The target is a bacterial alpha/beta hydrolase.

Target sequence: MKANQLDILIVPGYKGSDPDHWQTRWEKKLSTARRVQQTHWSKPICEEWVNEVKIAIAQSQKPIVIIAHSLGVPTTIHATLKNAEKVRGAFFVAPPDVSNEKIRPKHLMTFGPYHCKKLSFPSVVIASRNDEFCQFSVAEKLAGDWGALFVDAGLSGHINVESGHGPWPEGLMVFSHFLAKI

Starting minibinder sequence: MNEIEELFEKLLSYSKNDEEKYEQLINDAIQLQKKFEKNGKIKNGFITDENFDEFIKELKKRVEKRIKEEK

The two are predicted to dock like this:
Amino acid sequence: MKANQLDILIVPGYKGSDPDHWQTRWEKKLSTARRVQQTHWSKPICEEWVNEVKIAIAQSQKPIVIIAHSLGVPTTIHATLKNAEKVRGAFFVAPPDVSNEKIRPKHLMTFGPYHCKKLSFPSVVIASRNDEFCQFSVAEKLAGDWGALFVDAGLSGHINVESGHGPWPEGLMVFSHFLAKI
Amino acid sequence: MNEIEELFEKLLSYSKNDEEKYEQLINDAIQLQKKFEKNGKIKNGFITDENFDEFIKELKKRVEKRIKEEK
Repeated sequence: MKANQLDILIVPGYKGSDPDHWQTRWEKKLSTARRVQQTHWSKPICEEWVNEVKIAIAQSQKPIVIIAHSLGVPTTIHATLKNAEKVRGAFFVAPPDVSNEKIRPKHLMTFGPYHCKKLSFPSVVIASRNDEFCQFSVAEKLAGDWGALFVDAGLSGHINVESGHGPWPEGLMVFSHFLAKI
Repeated sequence: MNEIEELFEKLLSYSKNDEEKYEQLINDAIQLQKKFEKNGKIKNGFITDENFDEFIKELKKRVEKRIKEEK
């Protein structure tokens, strides 16, 4: 599908996505992209975050593609358990292991556990081999459970500004390729 | 339609149902990023809005060249 035929929902993680983040740069350049707003970016509450994604889905009048990073991934999984008929696909980047009790900051585990059933829509999971918030094998298993295409991003940290992913051109190519298949 | 949406249209036109062409485009993006890192336009993953716009335009030009050479 072409990008302008879709509503593109940007779902950031913990503390949101600052101006230099690849999600912010993509949001500015994709004419049908909008960010799901949260009241408390630094004090995330799972139920509140999930509800905002559900509202954004309900308001859409086009097929939806969701672009989620980090804590935005479990938020999206929970929000799409029901009433996901408008969701045409999801692009999941650097999912945290929200079942890991040792994960930091501790807010992340309050979004667990993941739903482990096959999703009703096509998806991609992009994982880094050295993500401090999720072992690579855990991300690969999540992709398998969800029926997602699994993409190895190599040694990419948490795929954020600190790991060098402001522009993230490789991610743009993966996203374009995903849109072509749905 | 803006520059990134035009890029997506050209990527689709060139590489639809062709994994070898898709791999070529991945390599093009990687090489262009390396060029921008070498000339200081990307520093530790940071890029200005202006240089990001340039990056998108340059990548689009590379895809356009591949499309023309195929014809």

All structures and binding outcomes here are computed predictions, not measurements.

Problem: Does changing the binder's isoleucine 4 to phenylalanine give a poorer binder than the starting design?

Solution: No, it is predicted to bind better, and the change is carried forward. In helix 1, Ile4 lies against the target's Lys29, Leu30 and Leu172. Phe4 keeps these neighbours and also reaches target Trp26. The larger ring probably fills this mostly nonpolar patch more fully, outweighing losses elsewhere, including a salt bridge from binder Glu9 to target Lys2.

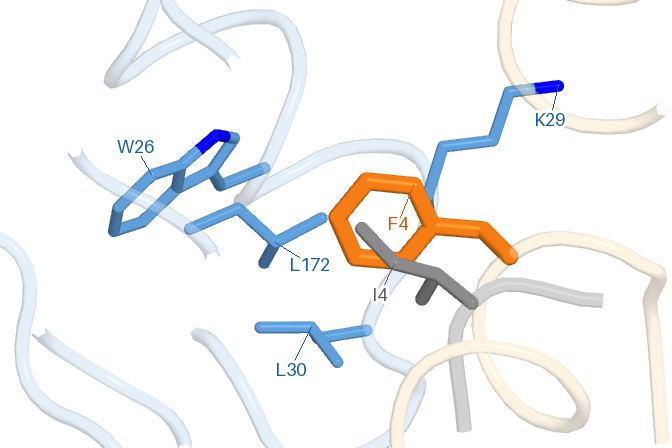
Isoleucine 4 to phenylalanine, with the old side chain gray, the new one orange, and target Trp26, Lys29, Leu30 and Leu172 blue. The close-ups each come from a single predicted structure, whose polar contacts are dashed; the text follows the consensus of the predictions, so the two can differ.

Problem: Make a call on alanine 29 to phenylalanine with asparagine 44 to serine: keep, cut, or indifferent?

Solution: Keep both; predicted binding improves. In binder helix 2, Ala29 reaches only target Pro169, whereas Phe29 extends to Glu170 and Met173 too, plausibly burying more of that target helix. Binder position 44, in a loop, makes no lasting contact before or after. The ring is the likelier cause, though this mutant cannot separate the changes.

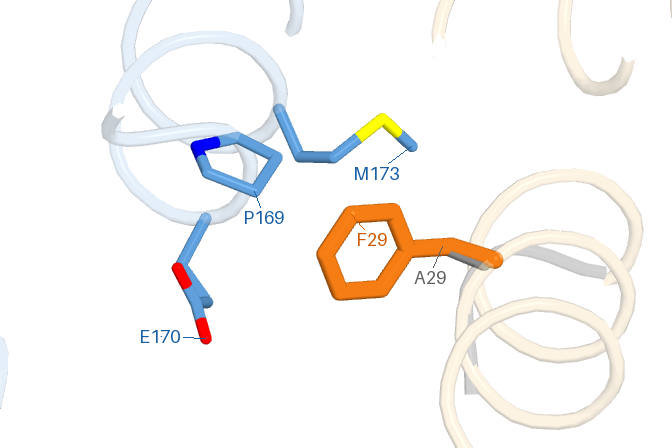
Alanine 29 to phenylalanine beside target Pro169, Glu170 and Met173, with the old binder overlaid on the new pose.

Problem: Do leucine 12 to histidine and aspartate 49 to glutamate together improve binding?

Solution: No, modelled binding is far worse, and both are dropped. In binder helix 1, Leu12 touches target Leu179 and Ala180, but the more polar His12 keeps only Ala180. In helix 3, Asp49 forms a salt bridge with target Arg25, while the longer Glu49 only grazes Arg25 and Lys29. Either loss could be responsible.

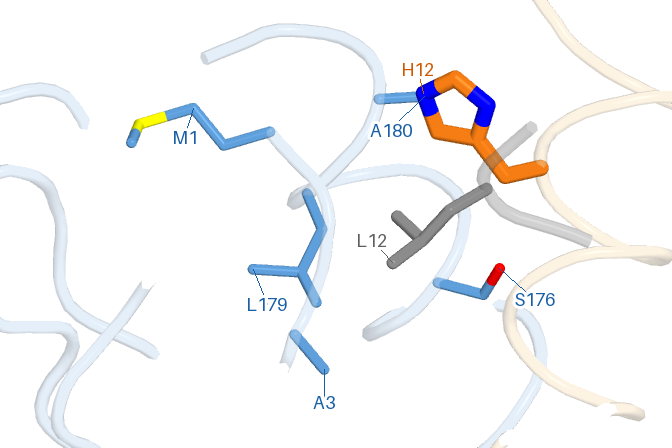
Leucine 12 to histidine, shown with target Ser176, Leu179 and Ala180.

Problem: Does tyrosine 22 to glutamate make this a better binder?

Solution: No, a worse one is predicted, so tyrosine stays. Both side chains reach from binder helix 2 to target His177, but the mutant loses contacts elsewhere, including binder Leu11 with target Leu172 and binder Ile26 with target Met173. The aromatic ring may support the surrounding packing in a way that a flexible, charged side chain cannot.

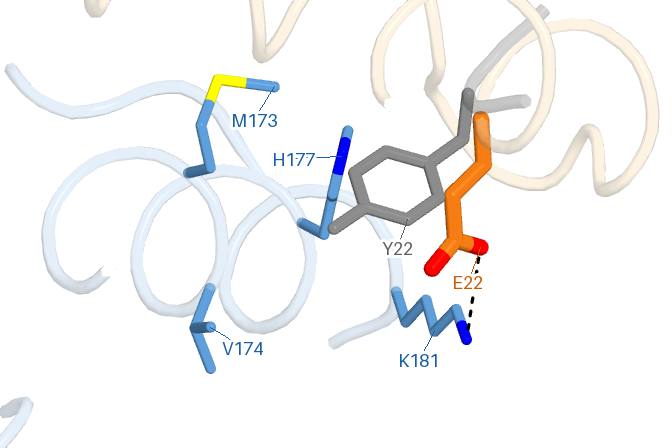
Tyrosine 22 to glutamate, shown with target Met173, Val174, His177 and Lys181.

Problem: Is the leucine 11 to tyrosine mutant a poorer binder than the best design so far?

Solution: Yes, it is predicted to be far poorer, and leucine is retained. Leu11, in binder helix 1, nestles against target Leu172, Met173 and Ser176. The mutant cannot be placed reliably on the target, so its contacts are unknown. A long ring with a polar tip may simply not fit here.

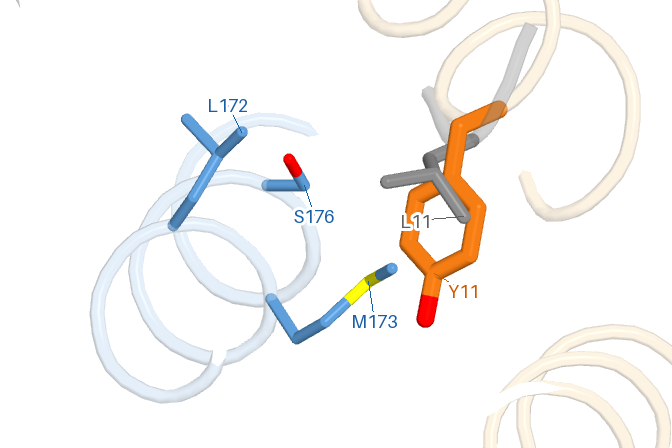
Leucine 11 to tyrosine, shown with target Leu172, Met173 and Ser176.

Problem: What is the call on leucine 12 to isoleucine: keep, cut, or indifferent?

Solution: Keep; computed binding improves, making this the best design so far. Binder Ile12 holds leucine's contacts with target Leu179 and Ala180 and adds Ser176. The two side chains are the same size, but isoleucine branches nearer the backbone, which may match this face of the target helix more closely.

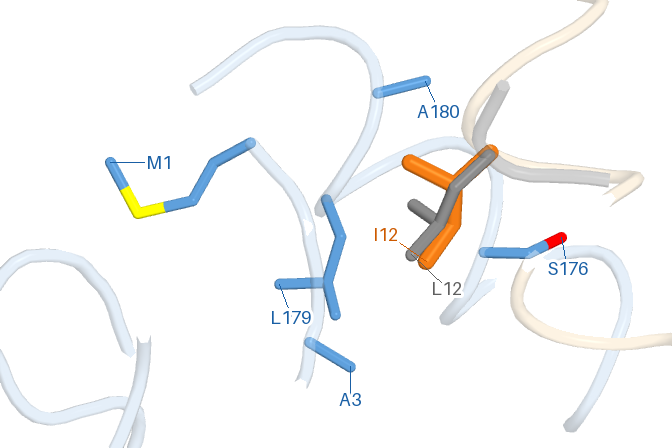
Leucine 12 to isoleucine, shown with target Ser176, Leu179 and Ala180.

Problem: Does phenylalanine 46 to leucine make the design bind the target better?

Solution: No, predicted binding stays about the same, and the change is not adopted. From a binder loop, Phe46 rests on target Ser163 and Gly164. Leu46 touches only Gly164, while binder Glu9 gains a contact with target Ala3. The ring's extra reach over this target loop seems to matter little.

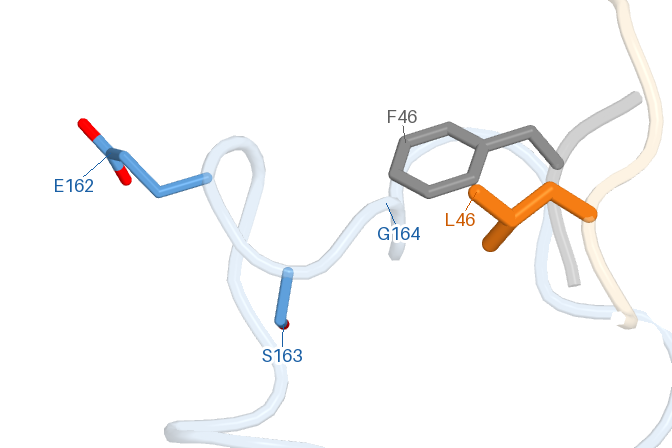
Phenylalanine 46 to leucine, shown with target Glu162, Ser163 and Gly164.

Problem: Do glutamate 19 to lysine and phenylalanine 52 to lysine make a better binder?

Solution: No, a far worse one is predicted, and neither is kept. Glu19, in binder helix 2, hydrogen-bonds to target His177, and Phe52, in helix 3, covers target Pro167 and Pro169. The mutant yields no trustworthy bound structure. Binder Lys52 might be repelled by the target's nearby Arg25, but losing the His177 bond could also contribute.

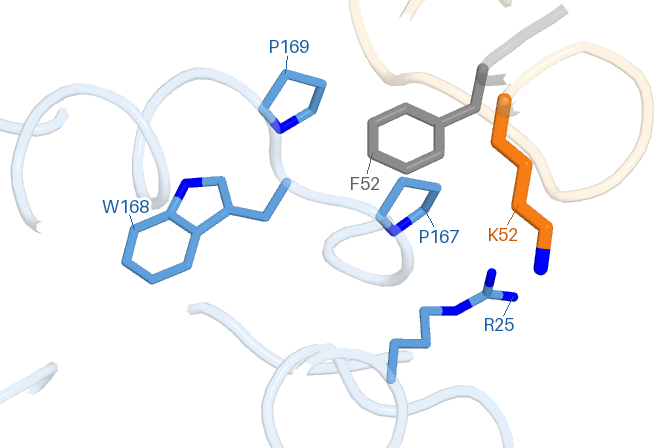
Phenylalanine 52 to lysine, shown with target Arg25, Pro167, Trp168 and Pro169.

Problem: Is the mutant with glutamate 9 to aspartate and phenylalanine 52 to glutamate a poorer binder than the best design so far?

Solution: No, it is modelled as about equivalent, and neither change is carried forward. Binder Glu52 gives up target Pro169, keeps Pro167, and forms salt bridges with Arg25 and Lys29. In binder helix 1, Glu9 only brushes the target's N-terminal end, whereas Asp9 hydrogen-bonds to the backbone of target Ala3. These polar gains may offset the lost ring.

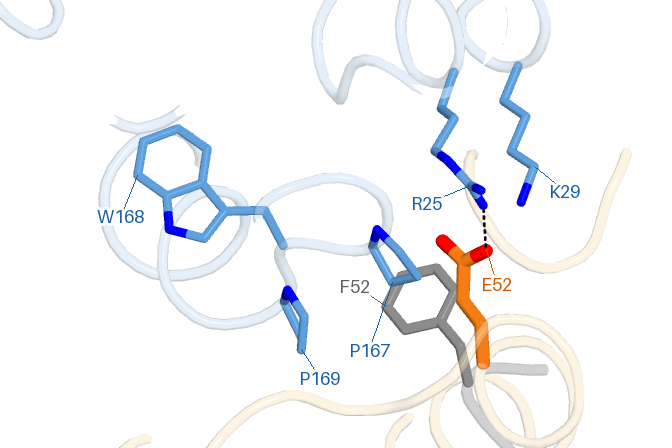
Phenylalanine 52 to glutamate, shown with target Arg25, Lys29, Pro167 and Pro169.

Problem: Keep, cut, or indifferent: isoleucine 12 to lysine?

Solution: Cut; predicted binding worsens sharply. Binder Lys12 still touches target Ser176 and Ala180 and adds a hydrogen bond to the Met1 backbone, but it loses Leu179. Binder Glu5, Leu7 and Phe8 also lose contacts along helix 1. A charged side chain appears to be a poor substitute for nonpolar packing against target Leu179, which the histidine mutant also lacks.

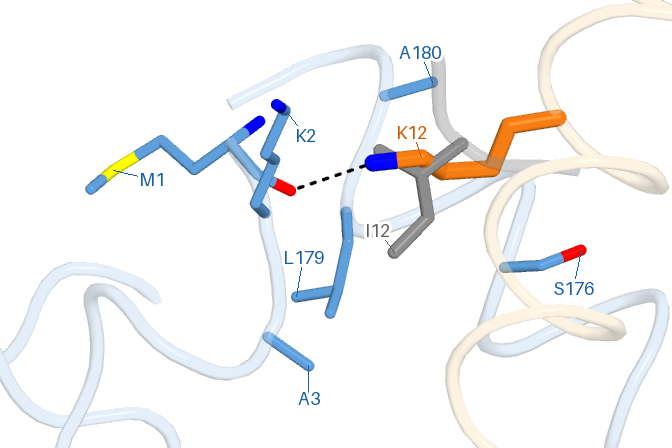
Isoleucine 12 to lysine, shown with target Met1, Ser176, Leu179 and Ala180.

Problem: Does asparagine 2 to serine help the design bind?

Solution: No, expected binding is about the same, and asparagine remains. Near the binder's N-terminus, Asn2 hydrogen-bonds to the backbone of target Lys29, which the shorter Ser2 hardly reaches. That bond is probably worth little, perhaps because water can readily replace it.

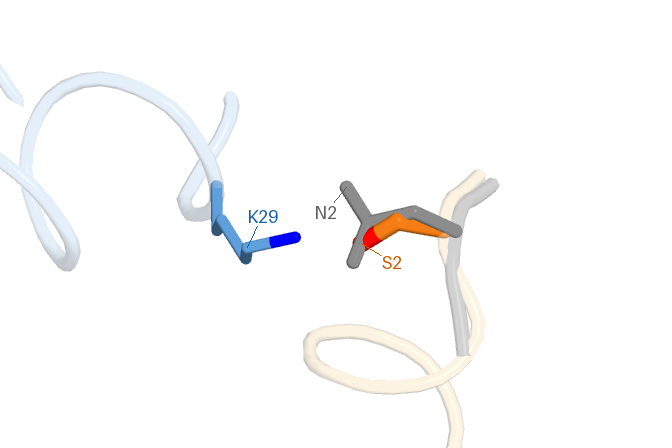
Asparagine 2 to serine, shown with target Lys29.

Problem: Does glutamate 5 to lysine make this a better binder?

Solution: No, it is computed to be worse, so glutamate stays. Glu5, in binder helix 1, lies against target Leu30 and Ser31 and hydrogen-bonds to both the backbone and side chain of Ser31. Lys5 keeps only the side-chain bond. A likely reason is that a carboxylate can accept bonds from both a backbone NH and a hydroxyl, whereas lysine's charged amine only donates.

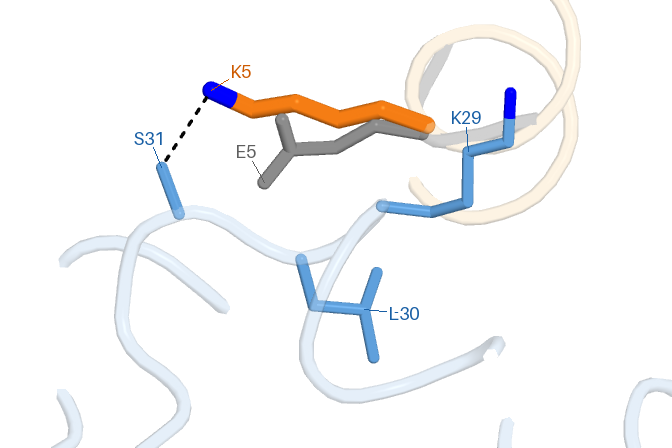
Glutamate 5 to lysine, shown with target Lys29, Leu30 and Ser31.

Problem: Is the isoleucine 12 to valine mutant a poorer binder than the best design so far?

Solution: No, it is predicted to be roughly equivalent, and isoleucine stays. Although smaller, binder Val12 touches the same target residues: Ser176, Leu179 and Ala180. Valine and isoleucine both branch at the beta carbon, suggesting that this nonpolar shape matters more than the extra carbon.

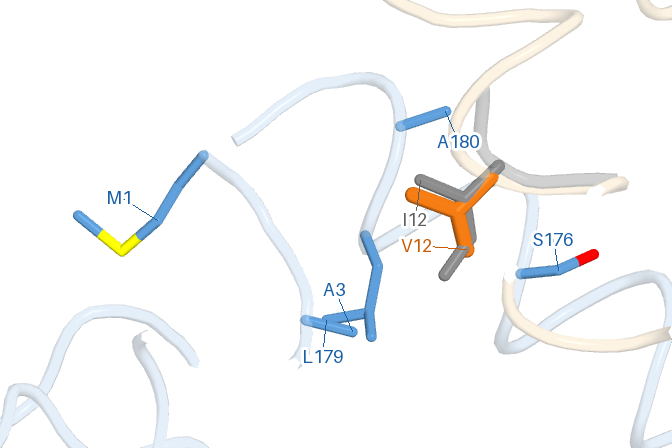
Isoleucine 12 to valine, shown with target Ser176, Leu179 and Ala180.

Problem: Make a call on phenylalanine 55 to leucine: keep, cut, or indifferent?

Solution: Indifferent; modelled binding is essentially flat, so phenylalanine remains. Either side chain reaches from binder helix 3 to target Pro169. A medium-sized nonpolar group seems enough for this contact, with no need for an aromatic ring.

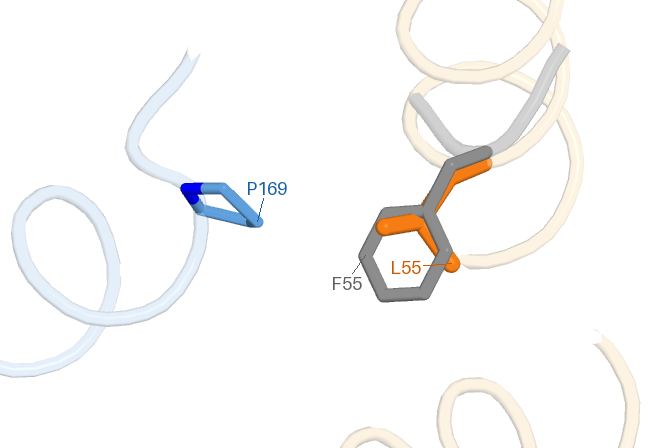
Phenylalanine 55 to leucine, shown with target Pro169.

Problem: Does returning phenylalanine 29 to alanine improve binding?

Solution: No, predicted binding falls, and phenylalanine is retained. Binder Ala29 touches target Pro169 and Met173 but loses Glu170, and new contacts from binder Ser15 and Tyr22 apparently do not compensate. Because the binder's Ser44 is still present, this mutant isolates position 29 and supports crediting the larger side chain for the earlier gain.

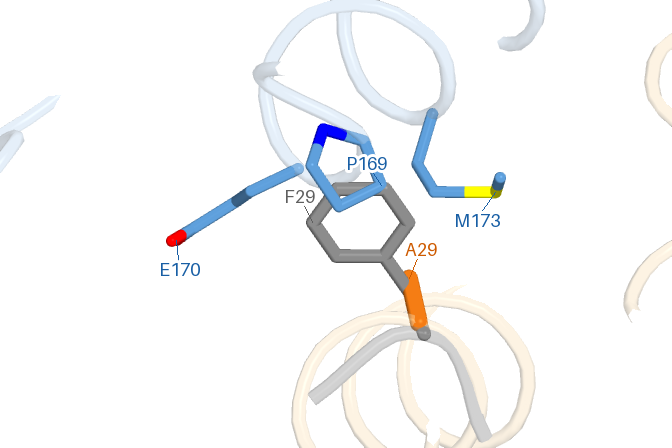
Phenylalanine 29 to alanine beside target Pro169, Glu170 and Met173, with the old binder overlaid on the new pose.

Problem: Do lysine 16 to arginine and phenylalanine 29 to leucine make a better binder?

Solution: No, the prediction is about the same, and neither is adopted. Binder Leu29 spans target Pro169, Glu170 and Met173, as phenylalanine does. In a binder loop, Arg16 settles against target Ala180, which Lys16 only skims. Nonpolar bulk probably suffices at position 29, although the arginine could be masking a cost.

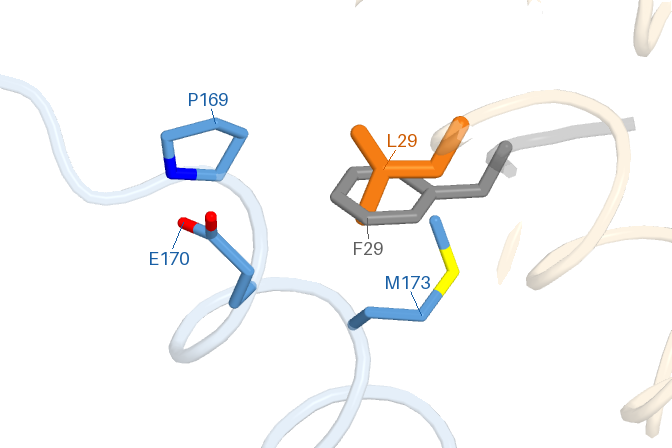
Phenylalanine 29 to leucine, shown with target Pro169, Glu170 and Met173.

The best design overall combines isoleucine 4 to phenylalanine, leucine 12 to isoleucine, alanine 29 to phenylalanine and asparagine 44 to serine. It is predicted to bind far better than the start, and its interface is modelled with confidence.

Final sequence: MNEFEELFEKLISYSKNDEEKYEQLINDFIQLQKKFEKNGKIKSGFITDENFDEFIKELKKRVEKRIKEEK

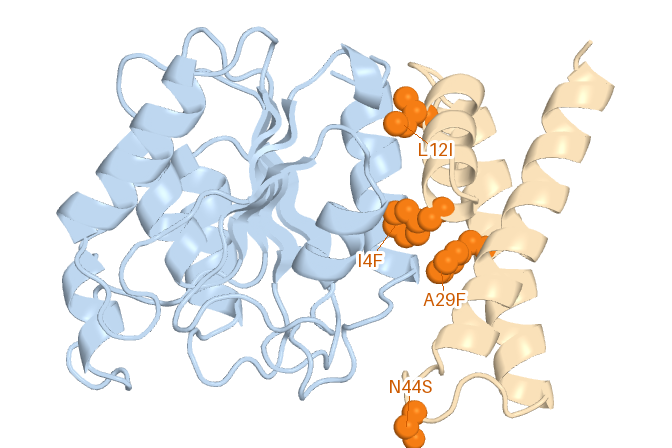
The whole final complex, with the target pale blue, the binder pale orange, and side chains that differ from the start as orange spheres.

Against this target, the predictions favor well-fitted nonpolar side chains along the target helix from Pro169 to Ala180 and the adjoining patch at Trp26 and Leu30. In binder helix 1, that means phenylalanine at 4, leucine at 11, and isoleucine or valine at 12, alongside Phe8, which makes broad contact but is untested. In helix 2, they favor tyrosine at 22 and a bulky nonpolar residue at 29, either phenylalanine or probably leucine. Among polar contacts, the best supported is binder Glu5 with target Ser31.

The binder has more freedom at 2, which accepts serine, and at 46 and 55, which accept leucine. Glutamate at 52, facing target Arg25 and Lys29, is tolerated at least alongside binder Asp9. The predictions disfavor lysine at binder positions 5 and 12, tyrosine at 11, glutamate at 22 and alanine at 29. They also argue against pairing histidine 12 with glutamate 49, or lysine 19 with lysine 52, though the blame within each pair is unresolved.